# A minibinder against release factor glutamine methyltransferase

The target was release factor glutamine methyltransferase from Bacillaceae, an enzyme that methylates a glutamine in translation release factors.

Target sequence: MQPTFTTIREARHWASVFLQEHNRETRVADLLLEYYLGLTFAQLLAYERDPFPEEKKKGFVCSVRNHASTGVPVQHLIGHAHFYGRDFKVNADVLIPRPETEELVVGVKDWMRTYEITSPVIADIGTGSGVIAITLALETNAKVLAADVSNEALGVAQQNAQALAAEVEFRQGSYLEPFYDQQIDVLVSNPPYIAYKDKKEMDDTVLNFDPELALFAEEEGLAAYKAILNQLQEQPSLIAFEIGYNQGEAVKRLIEVRFPEAAVEVRQDINKKDRMVFATHQRFL

Starting design, a 64-residue minibinder with three helices: MEFPFDFSEEEKELMLRYVERYSKIYGVSLESEKAKNFFKLMQLIYKLGYSISEASQEAEKVFR

Folding the sequences together gives this model.
Amino acid sequence: MQPTFTTIREARHWASVFLQEHNRETRVADLLLEYYLGLTFAQLLAYERDPFPEEKKKGFVCSVRNHASTGVPVQHLIGHAHFYGRDFKVNADVLIPRPETEELVVGVKDWMRTYEITSPVIADIGTGSGVIAITLALETNAKVLAADVSNEALGVAQQNAQALAAEVEFRQGSYLEPFYDQQIDVLVSNPPYIAYKDKKEMDDTVLNFDPELALFAEEEGLAAYKAILNQLQEQPSLIAFEIGYNQGEAVKRLIEVRFPEAAVEVRQDINKKDRMVFATHQRFL
Amino acid sequence: MEFPFDFSEEEKELMLRYVERYSKIYGVSLESEKAKNFFKLMQLIYKLGYSISEASQEAEKVFR
Repeated sequence: MQPTFTTIREARHWASVFLQEHNRETRVADLLLEYYLGLTFAQLLAYERDPFPEEKKKGFVCSVRNHASTGVPVQHLIGHAHFYGRDFKVNADVLIPRPETEELVVGVKDWMRTYEITSPVIADIGTGSGVIAITLALETNAKVLAADVSNEALGVAQQNAQALAAEVEFRQGSYLEPFYDQQIDVLVSNPPYIAYKDKKEMDDTVLNFDPELALFAEEEGLAAYKAILNQLQEQPSLIAFEIGYNQGEAVKRLIEVRFPEAAVEVRQDINKKDRMVFATHQRFL
Repeated sequence: MEFPFDFSEEEKELMLRYVERYSKIYGVSLESEKAKNFFKLMQLIYKLGYSISEASQEAEKVFR
């Protein structure tokens, strides 16, 4: 049945109620309105009594219904996600970027400033849509290398690098294998770290629409960290990992076993949850 | 930065961390009118029932 709304306010109300009745977040209604109308949230409220454009109605209603029934993420419906002040193409082949991953980029930039490192070679392992690699290439003077095992993910990342005019060298391969002949100064990674046993606790929006390769890791979620660390021939100036909130001590120990003299710090995100591990080479101490 | 509403100390601390993050990401001075306006808008959107994180994201769209 087609809804009968005529104003932006009525459209927002209809979508909010519809999503709520399907146990979805009503925030999605606002995001879809922003997309279909080309307005910010503040503008939606300011112009709420204006007529809803008839030519946009079918698409908006279909997107709301699709999200409600299937759980397809709003970012897939609109085809992009926000990260570090930029929009990045996303689809089912890549993990939708998380806001907390921005803090990994901030941390790398702060490290470079603290130790006065201006043009490092940075490797982004498991680059996905390219958000870390591309952002670091645009925000710093680093030479940026990025790897992913998925050719499909690299296709998305290459499109993003081209659209944003970022210079990143992409290679397909497992972890550090594509870079066996490269000097790497900074290793950064947001690898899959969710244990398979925790799959049942996840929202269907994530579980059904993000690639499993980007989410789950063997060995209680630690397999990727172990593989990356084992493939490093020498200690980089910085190792920066995103982690799950309960993995800080385990990942710290993995680094300390591999590089006993490293200065390893577990860092919290903006919400005071453990989110990152930074390991600085002892020569900077 | 001003708090025209009665927030808990925990909420205030989190909001200050978000404006600091905004300042770092967008290269905007915390003393600027742009940062002050970002901070005010984030608070208003939070009062509408959004999380502080979501409010920050919406305010960023206005004050990029």

The site on the target spanned helical residues Arg27, Asp30, Glu34 and Phe41, a strand bearing His82, a helix bearing Glu102 and Glu103, and a loop bearing Ile270 and Lys272. All structures and binding effects here came from prediction, not from laboratory measurement. Each candidate carried mutations of the binder and was compared with the current lead, initially the starting design.

## The target's Phe41 patch and Ile270 loop

With Ile45Trp in its second helix, the binder was predicted to bind much less readily. Tryptophan touched target Phe41 as isoleucine had, but binder Leu48 lost Phe41 and binder Val62 lost target Thr40. The bulkier ring may have disturbed the neighbouring fit.

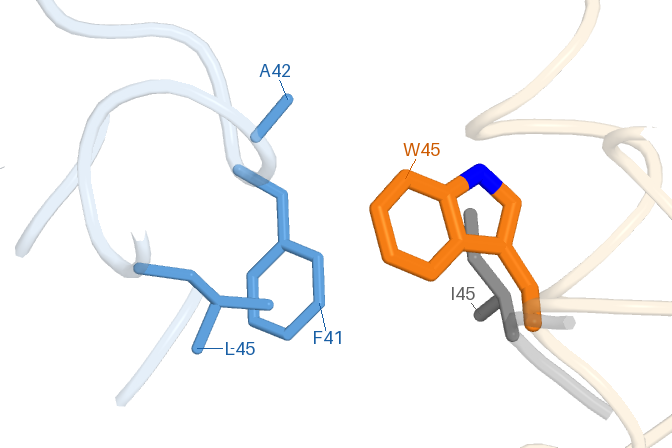
Ile45Trp is shown with the old side chain gray, the new one orange, and target Phe41, Ala42 and Leu45 blue. In every panel, a dashed line is a polar contact in that particular model; the discussion ignores those that don't recur across predictions.

For Arg17Glu in the first helix plus Glu60Gln in the third, the computed consequence was far weaker binding. Arg17 had lain against target Ile270 and Lys272 and hydrogen-bonded to the Ile270 backbone. Glutamate replaced the like-charge pairing with a salt bridge to Lys272, but lost that hydrogen bond. Gln60 kept its predecessor's bond to target His82.

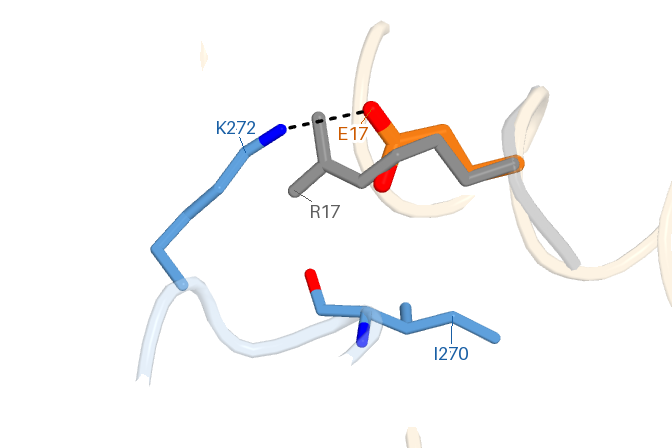
Arg17Glu is shown beside target Ile270 and Lys272.

Per the model, Arg17Ile probably impaired recognition severely. The binder could not be placed reliably, so there were no new contacts to read. Isoleucine's side chain cannot donate a hydrogen bond, which may have mattered beside the target's Ile270 backbone.

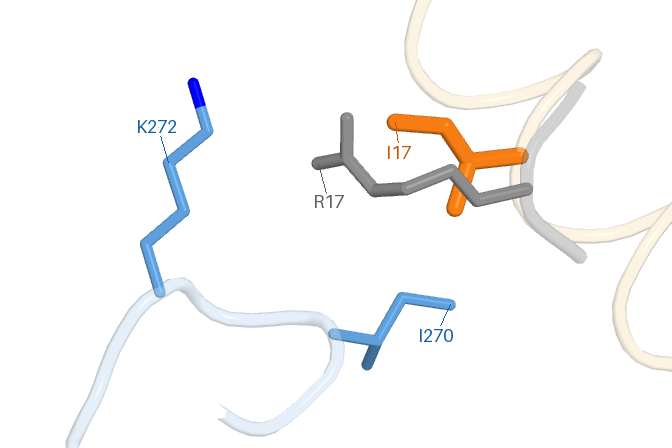
Arg17Ile is shown near target Ile270 and Lys272.

Carrying Ile45Arg and Lys61Gln, the binder was expected to bind far less readily, and its position became uncertain. The first mutation put a charge where isoleucine had met target Phe41. The second, in the third helix, removed the charge that had paired with target Glu34. Their effects could not be separated.

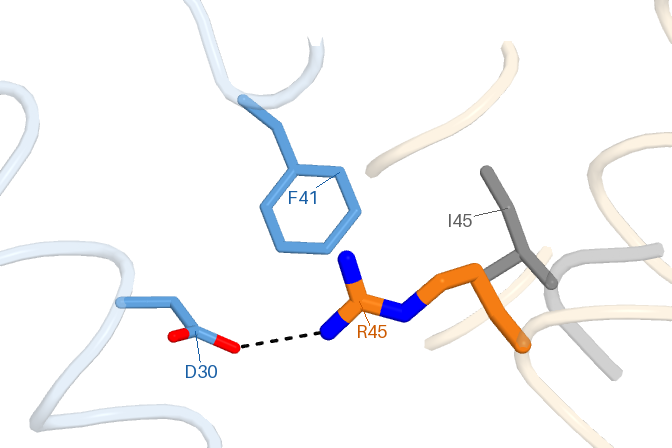
Ile45Arg is shown with target Asp30 and Phe41.

## The binder's tail and its first and third helices

The modelled result of Arg64Asn, at the binder's C-terminus, was weaker binding. Arginine had hydrogen-bonded to the backbone of target Gly85, whereas asparagine made no lasting contact. The shorter side chain probably could not span the gap.

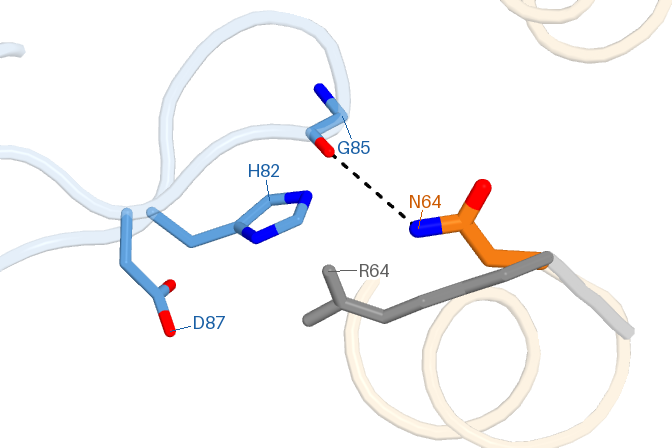
Arg64Asn is shown with target His82, Gly85 and Asp87.

According to the model, Gln57Ala with Glu58Lys, both in the third helix, probably harmed recognition greatly, leaving no dependable binding geometry. Gln57 had only grazed target Arg27 and Pro99, while Glu58 had rested against Phe41 and formed a salt bridge with Arg27. Reversing that charge was a plausible cause, though it was not tested alone.

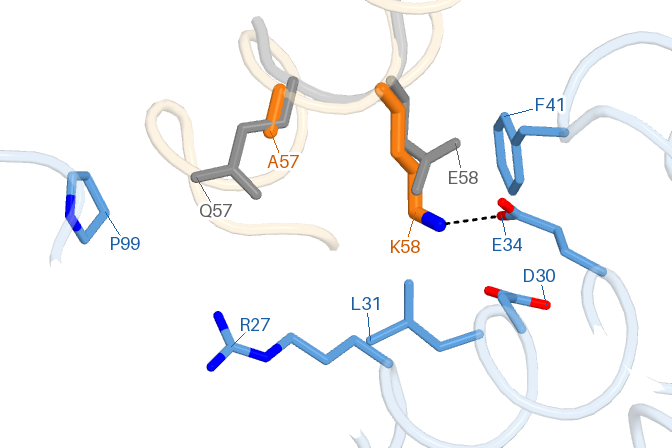
Glu58Lys and Gln57Ala are shown among target Arg27, Glu34, Phe41 and Pro99.

Given Arg17Lys and Tyr18Gln, the binder was predicted to bind much less readily and found no clear placement. Both original side chains had leaned on target Ile270. Keeping a positive charge at position 17 was not enough in this pair, although losing the adjacent aromatic ring could also have been responsible.

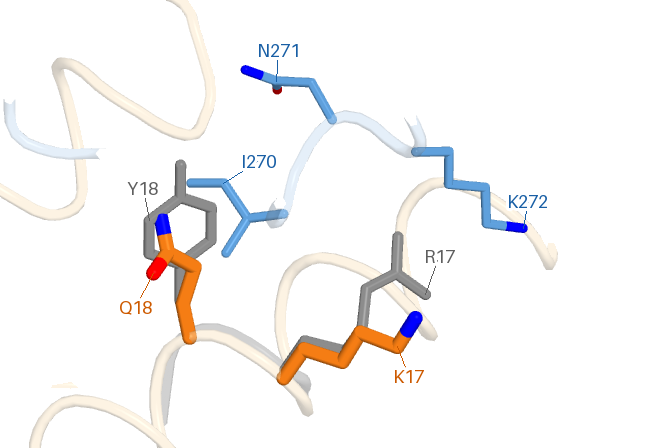
Arg17Lys and Tyr18Gln are shown with target Ile270, Asn271 and Lys272.

For Arg17Met with Glu54Leu, computed binding worsened sharply, again without a trustworthy complex. Methionine offered length but no hydrogen-bond donor for the target's Ile270 backbone. Leucine removed a third-helix acid that had lain against target Arg27, near Glu25. Either mutation could have contributed.

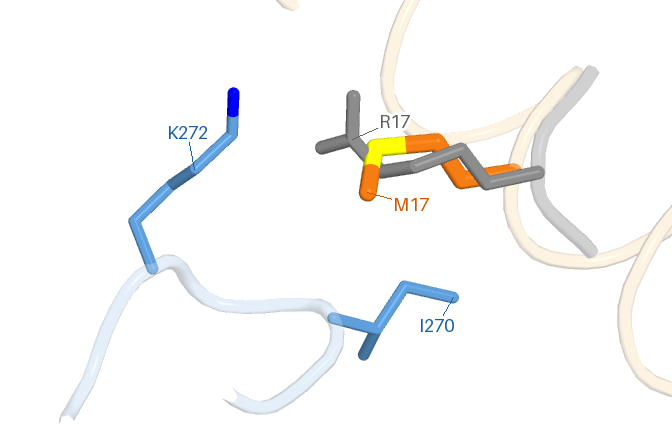
Arg17Met is shown next to target Ile270 and Lys272.

Per the model, Lys61Arg probably impaired recognition. Arginine kept the salt bridge to target Glu34 and no longer sat near the like charge of target Arg27, so the contacts did not explain the decline.

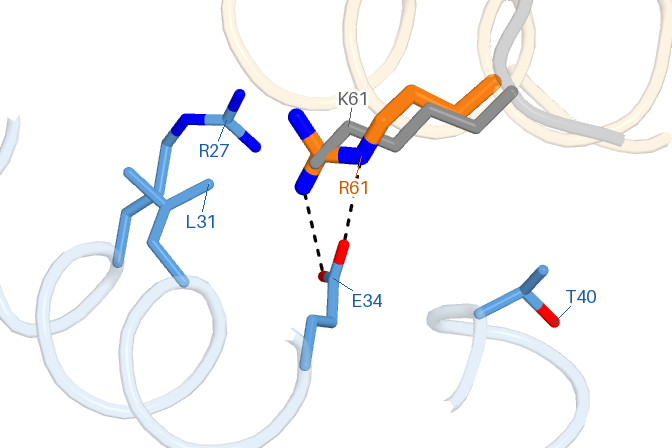
Lys61Arg is shown with target Arg27, Leu31, Glu34 and Thr40.

## The target's Arg27 face and Ile270 loop

With Tyr50Ala and Gln57Leu, the binder was expected to bind less readily. Tyr50, in the loop before the third helix, had nestled against target Arg27 and Phe41 and hydrogen-bonded to Asp30. Alanine held none of these contacts. Leu57 reached target His82 and binder Leu48 met target Leu45, while binder Arg21 lost its links to the Pro99 backbone and the Glu103 charge. Removing the ring was a likely cost, but this pair did not isolate it.

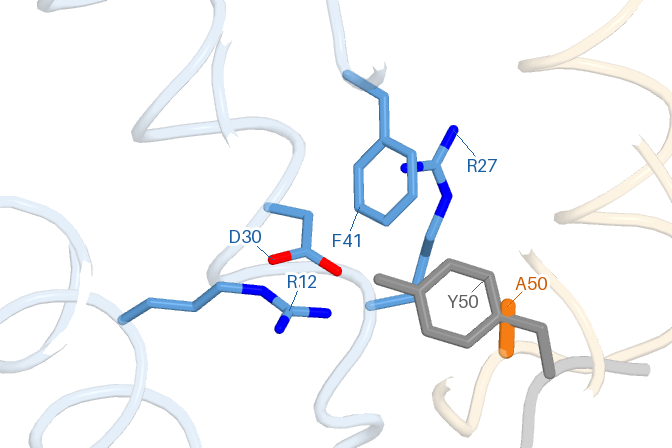
Tyr50Ala is shown with target Arg12, Arg27, Asp30 and Phe41.

The predicted consequence of Tyr50Asp alone was far weaker binding. Aspartate kept no stable hold on the target, and binder Ile45 and Leu48 both came away from target Phe41. This suggested that the tyrosine supported the surrounding hydrophobic patch, and that an acid was poorly suited to the neighbourhood of target Asp30.

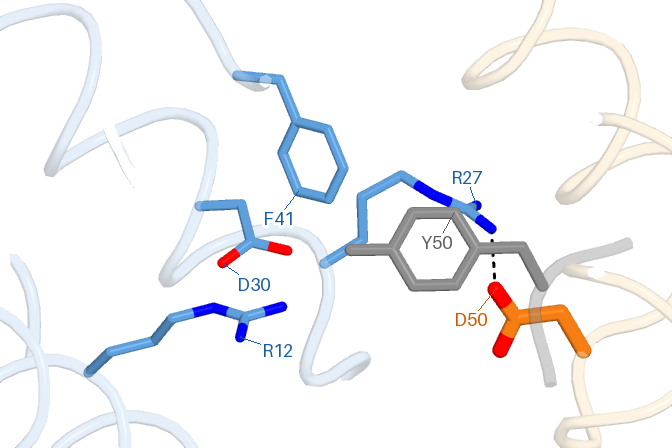
Tyr50Asp is shown amid target Arg12, Arg27, Asp30 and Phe41.

In the model, Arg17Glu by itself probably weakened recognition greatly, showing that the earlier decline had not required Glu60Gln. Glutamate again touched target Ile270 and formed a salt bridge with Lys272, but lacked the backbone hydrogen bond. That bond, or arginine's fit against the loop, apparently counted for more than matching charges.

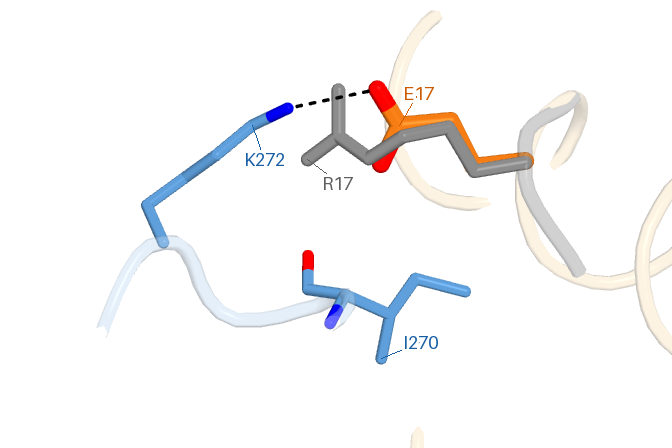
Arg17Glu is shown against target Ile270 and Lys272.

Bearing Tyr50Phe and Glu58Lys, the binder was computed to bind much less readily. Phenylalanine stayed against target Arg27 and Phe41 and touched Asp30, but had no hydroxyl to bond with it. Lys58 retained Phe41 while trading the salt bridge to target Arg27 for one to Glu34. The Asp30 bond, the Arg27 bridge or both may have been needed.

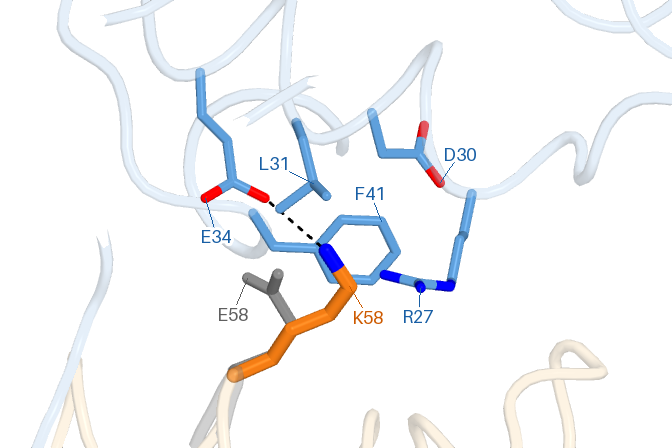
Glu58Lys is shown with target Arg27, Asp30, Glu34 and Phe41.

## Around the target's Glu103, His82 and Thr40

For Arg21Leu in the first helix, the modelled result was stronger binding. Arginine had formed salt bridges with target Glu102 and Glu103 and a hydrogen bond to the Pro99 backbone. Leucine gave these up but stayed in contact with Glu103 and Ile270. Elsewhere, binder Glu58 gained a bond to the target's Phe41 backbone and binder Arg64 settled against His82, while Val62 left Thr40. Leucine may have filled the space without the cost of stripping water from a charged group. This candidate became the current lead.

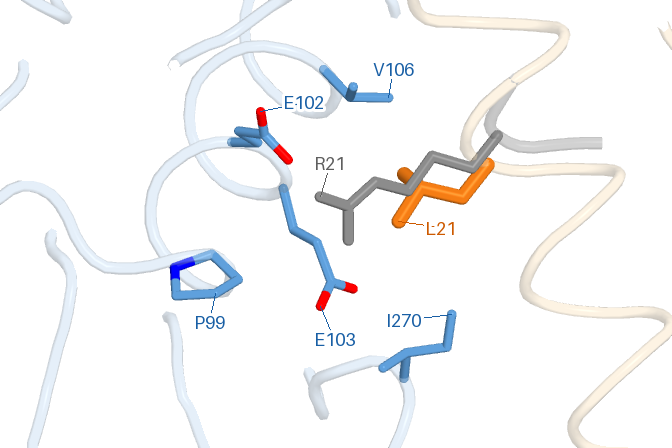
Arg21Leu is shown with target Pro99, Glu102, Glu103, Val106 and Ile270.

Per the model, adding Tyr26Phe and Gln57Asn probably impaired recognition. In the current lead, Tyr26 of the first helix touched target Gly85 and hydrogen-bonded to His82, and phenylalanine kept only the Gly85 contact. Asn57 lost glutamine's faint contacts with target Arg27 and Pro99. Binder Tyr50 gained a bond to target Arg12, evidently without compensating. The missing hydroxyl was a reasonable suspect, but neither mutation was isolated, and both were dropped.

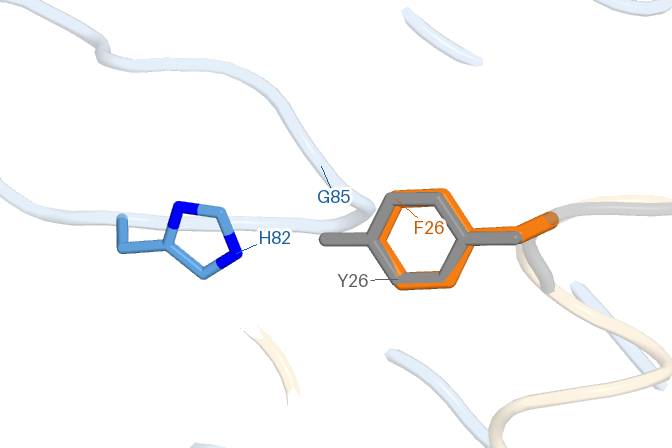
Tyr26Phe is shown beside target His82 and Gly85.

With Tyr22Met and Lys61Ala added to the current lead, the binder was predicted to bind more readily. Tyr22, in the first helix, had just brushed target Glu102, and methionine made no persistent contact. Ala61 gave up the salt bridge to target Glu34 and fitted against Thr40. Binder Lys24 gained contact with target Val106 and binder Gln57 hydrogen-bonded to Arg27, while Glu58 lost its bond to the Phe41 backbone. A small residue at 61 may have let the third helix seat better, though the credit belonged to the pair. Both mutations were kept.

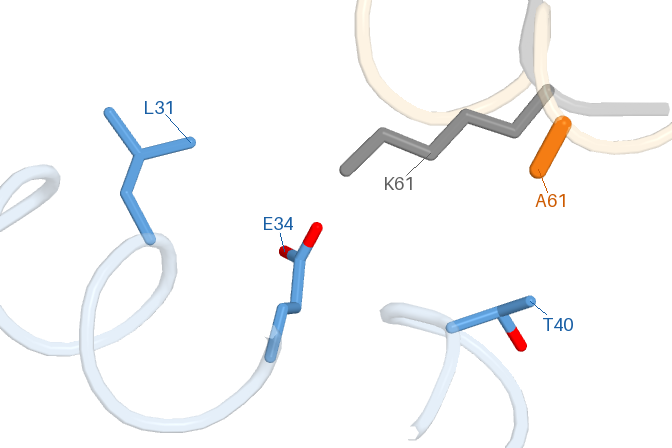
Lys61Ala is shown with target Leu31, Glu34 and Thr40.

## The whole interface

The best design combined Arg21Leu, Tyr22Met and Lys61Ala. It was predicted to bind far better than the starting design, with a confidently modelled interface.

Final sequence: MEFPFDFSEEEKELMLRYVELMSKIYGVSLESEKAKNFFKLMQLIYKLGYSISEASQEAEAVFR

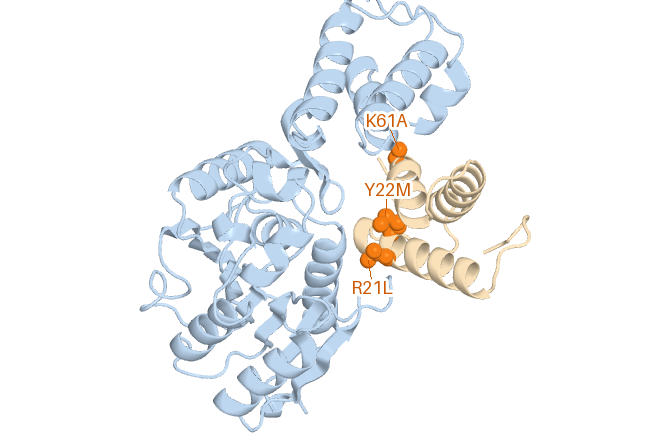
The final complex is shown with the target pale blue, the binder pale orange, and side chains that differ from the start as orange spheres.

At the target's Ile270 loop, the predictions favored a binder with Arg17 bonded to the backbone, Leu14 and Tyr18 alongside, and a hydrophobic leucine at 21. Around target Phe41 and Arg27, they favored a compact aliphatic residue at 45, an aromatic ring at 50 with a hydroxyl for Asp30, and an acid at 58. Near target His82, the preferred design kept hydrogen-bonding Tyr26 and Glu60 and a long arginine at 64. Alanine at 61, facing target Thr40, was favored together with Met22. Support for the choices at 18, 26 and 58 came only from paired mutations, and Leu14 was never varied.

The predictions argued against replacing Arg17, putting tryptophan at 45, removing the ring at 50, shortening Arg64 or putting arginine at 61. They also discouraged choosing residues by charge alone: a new salt bridge to target Lys272 accompanied much weaker computed binding, while both predicted improvements gave up salt bridges and left nonpolar contacts in their place.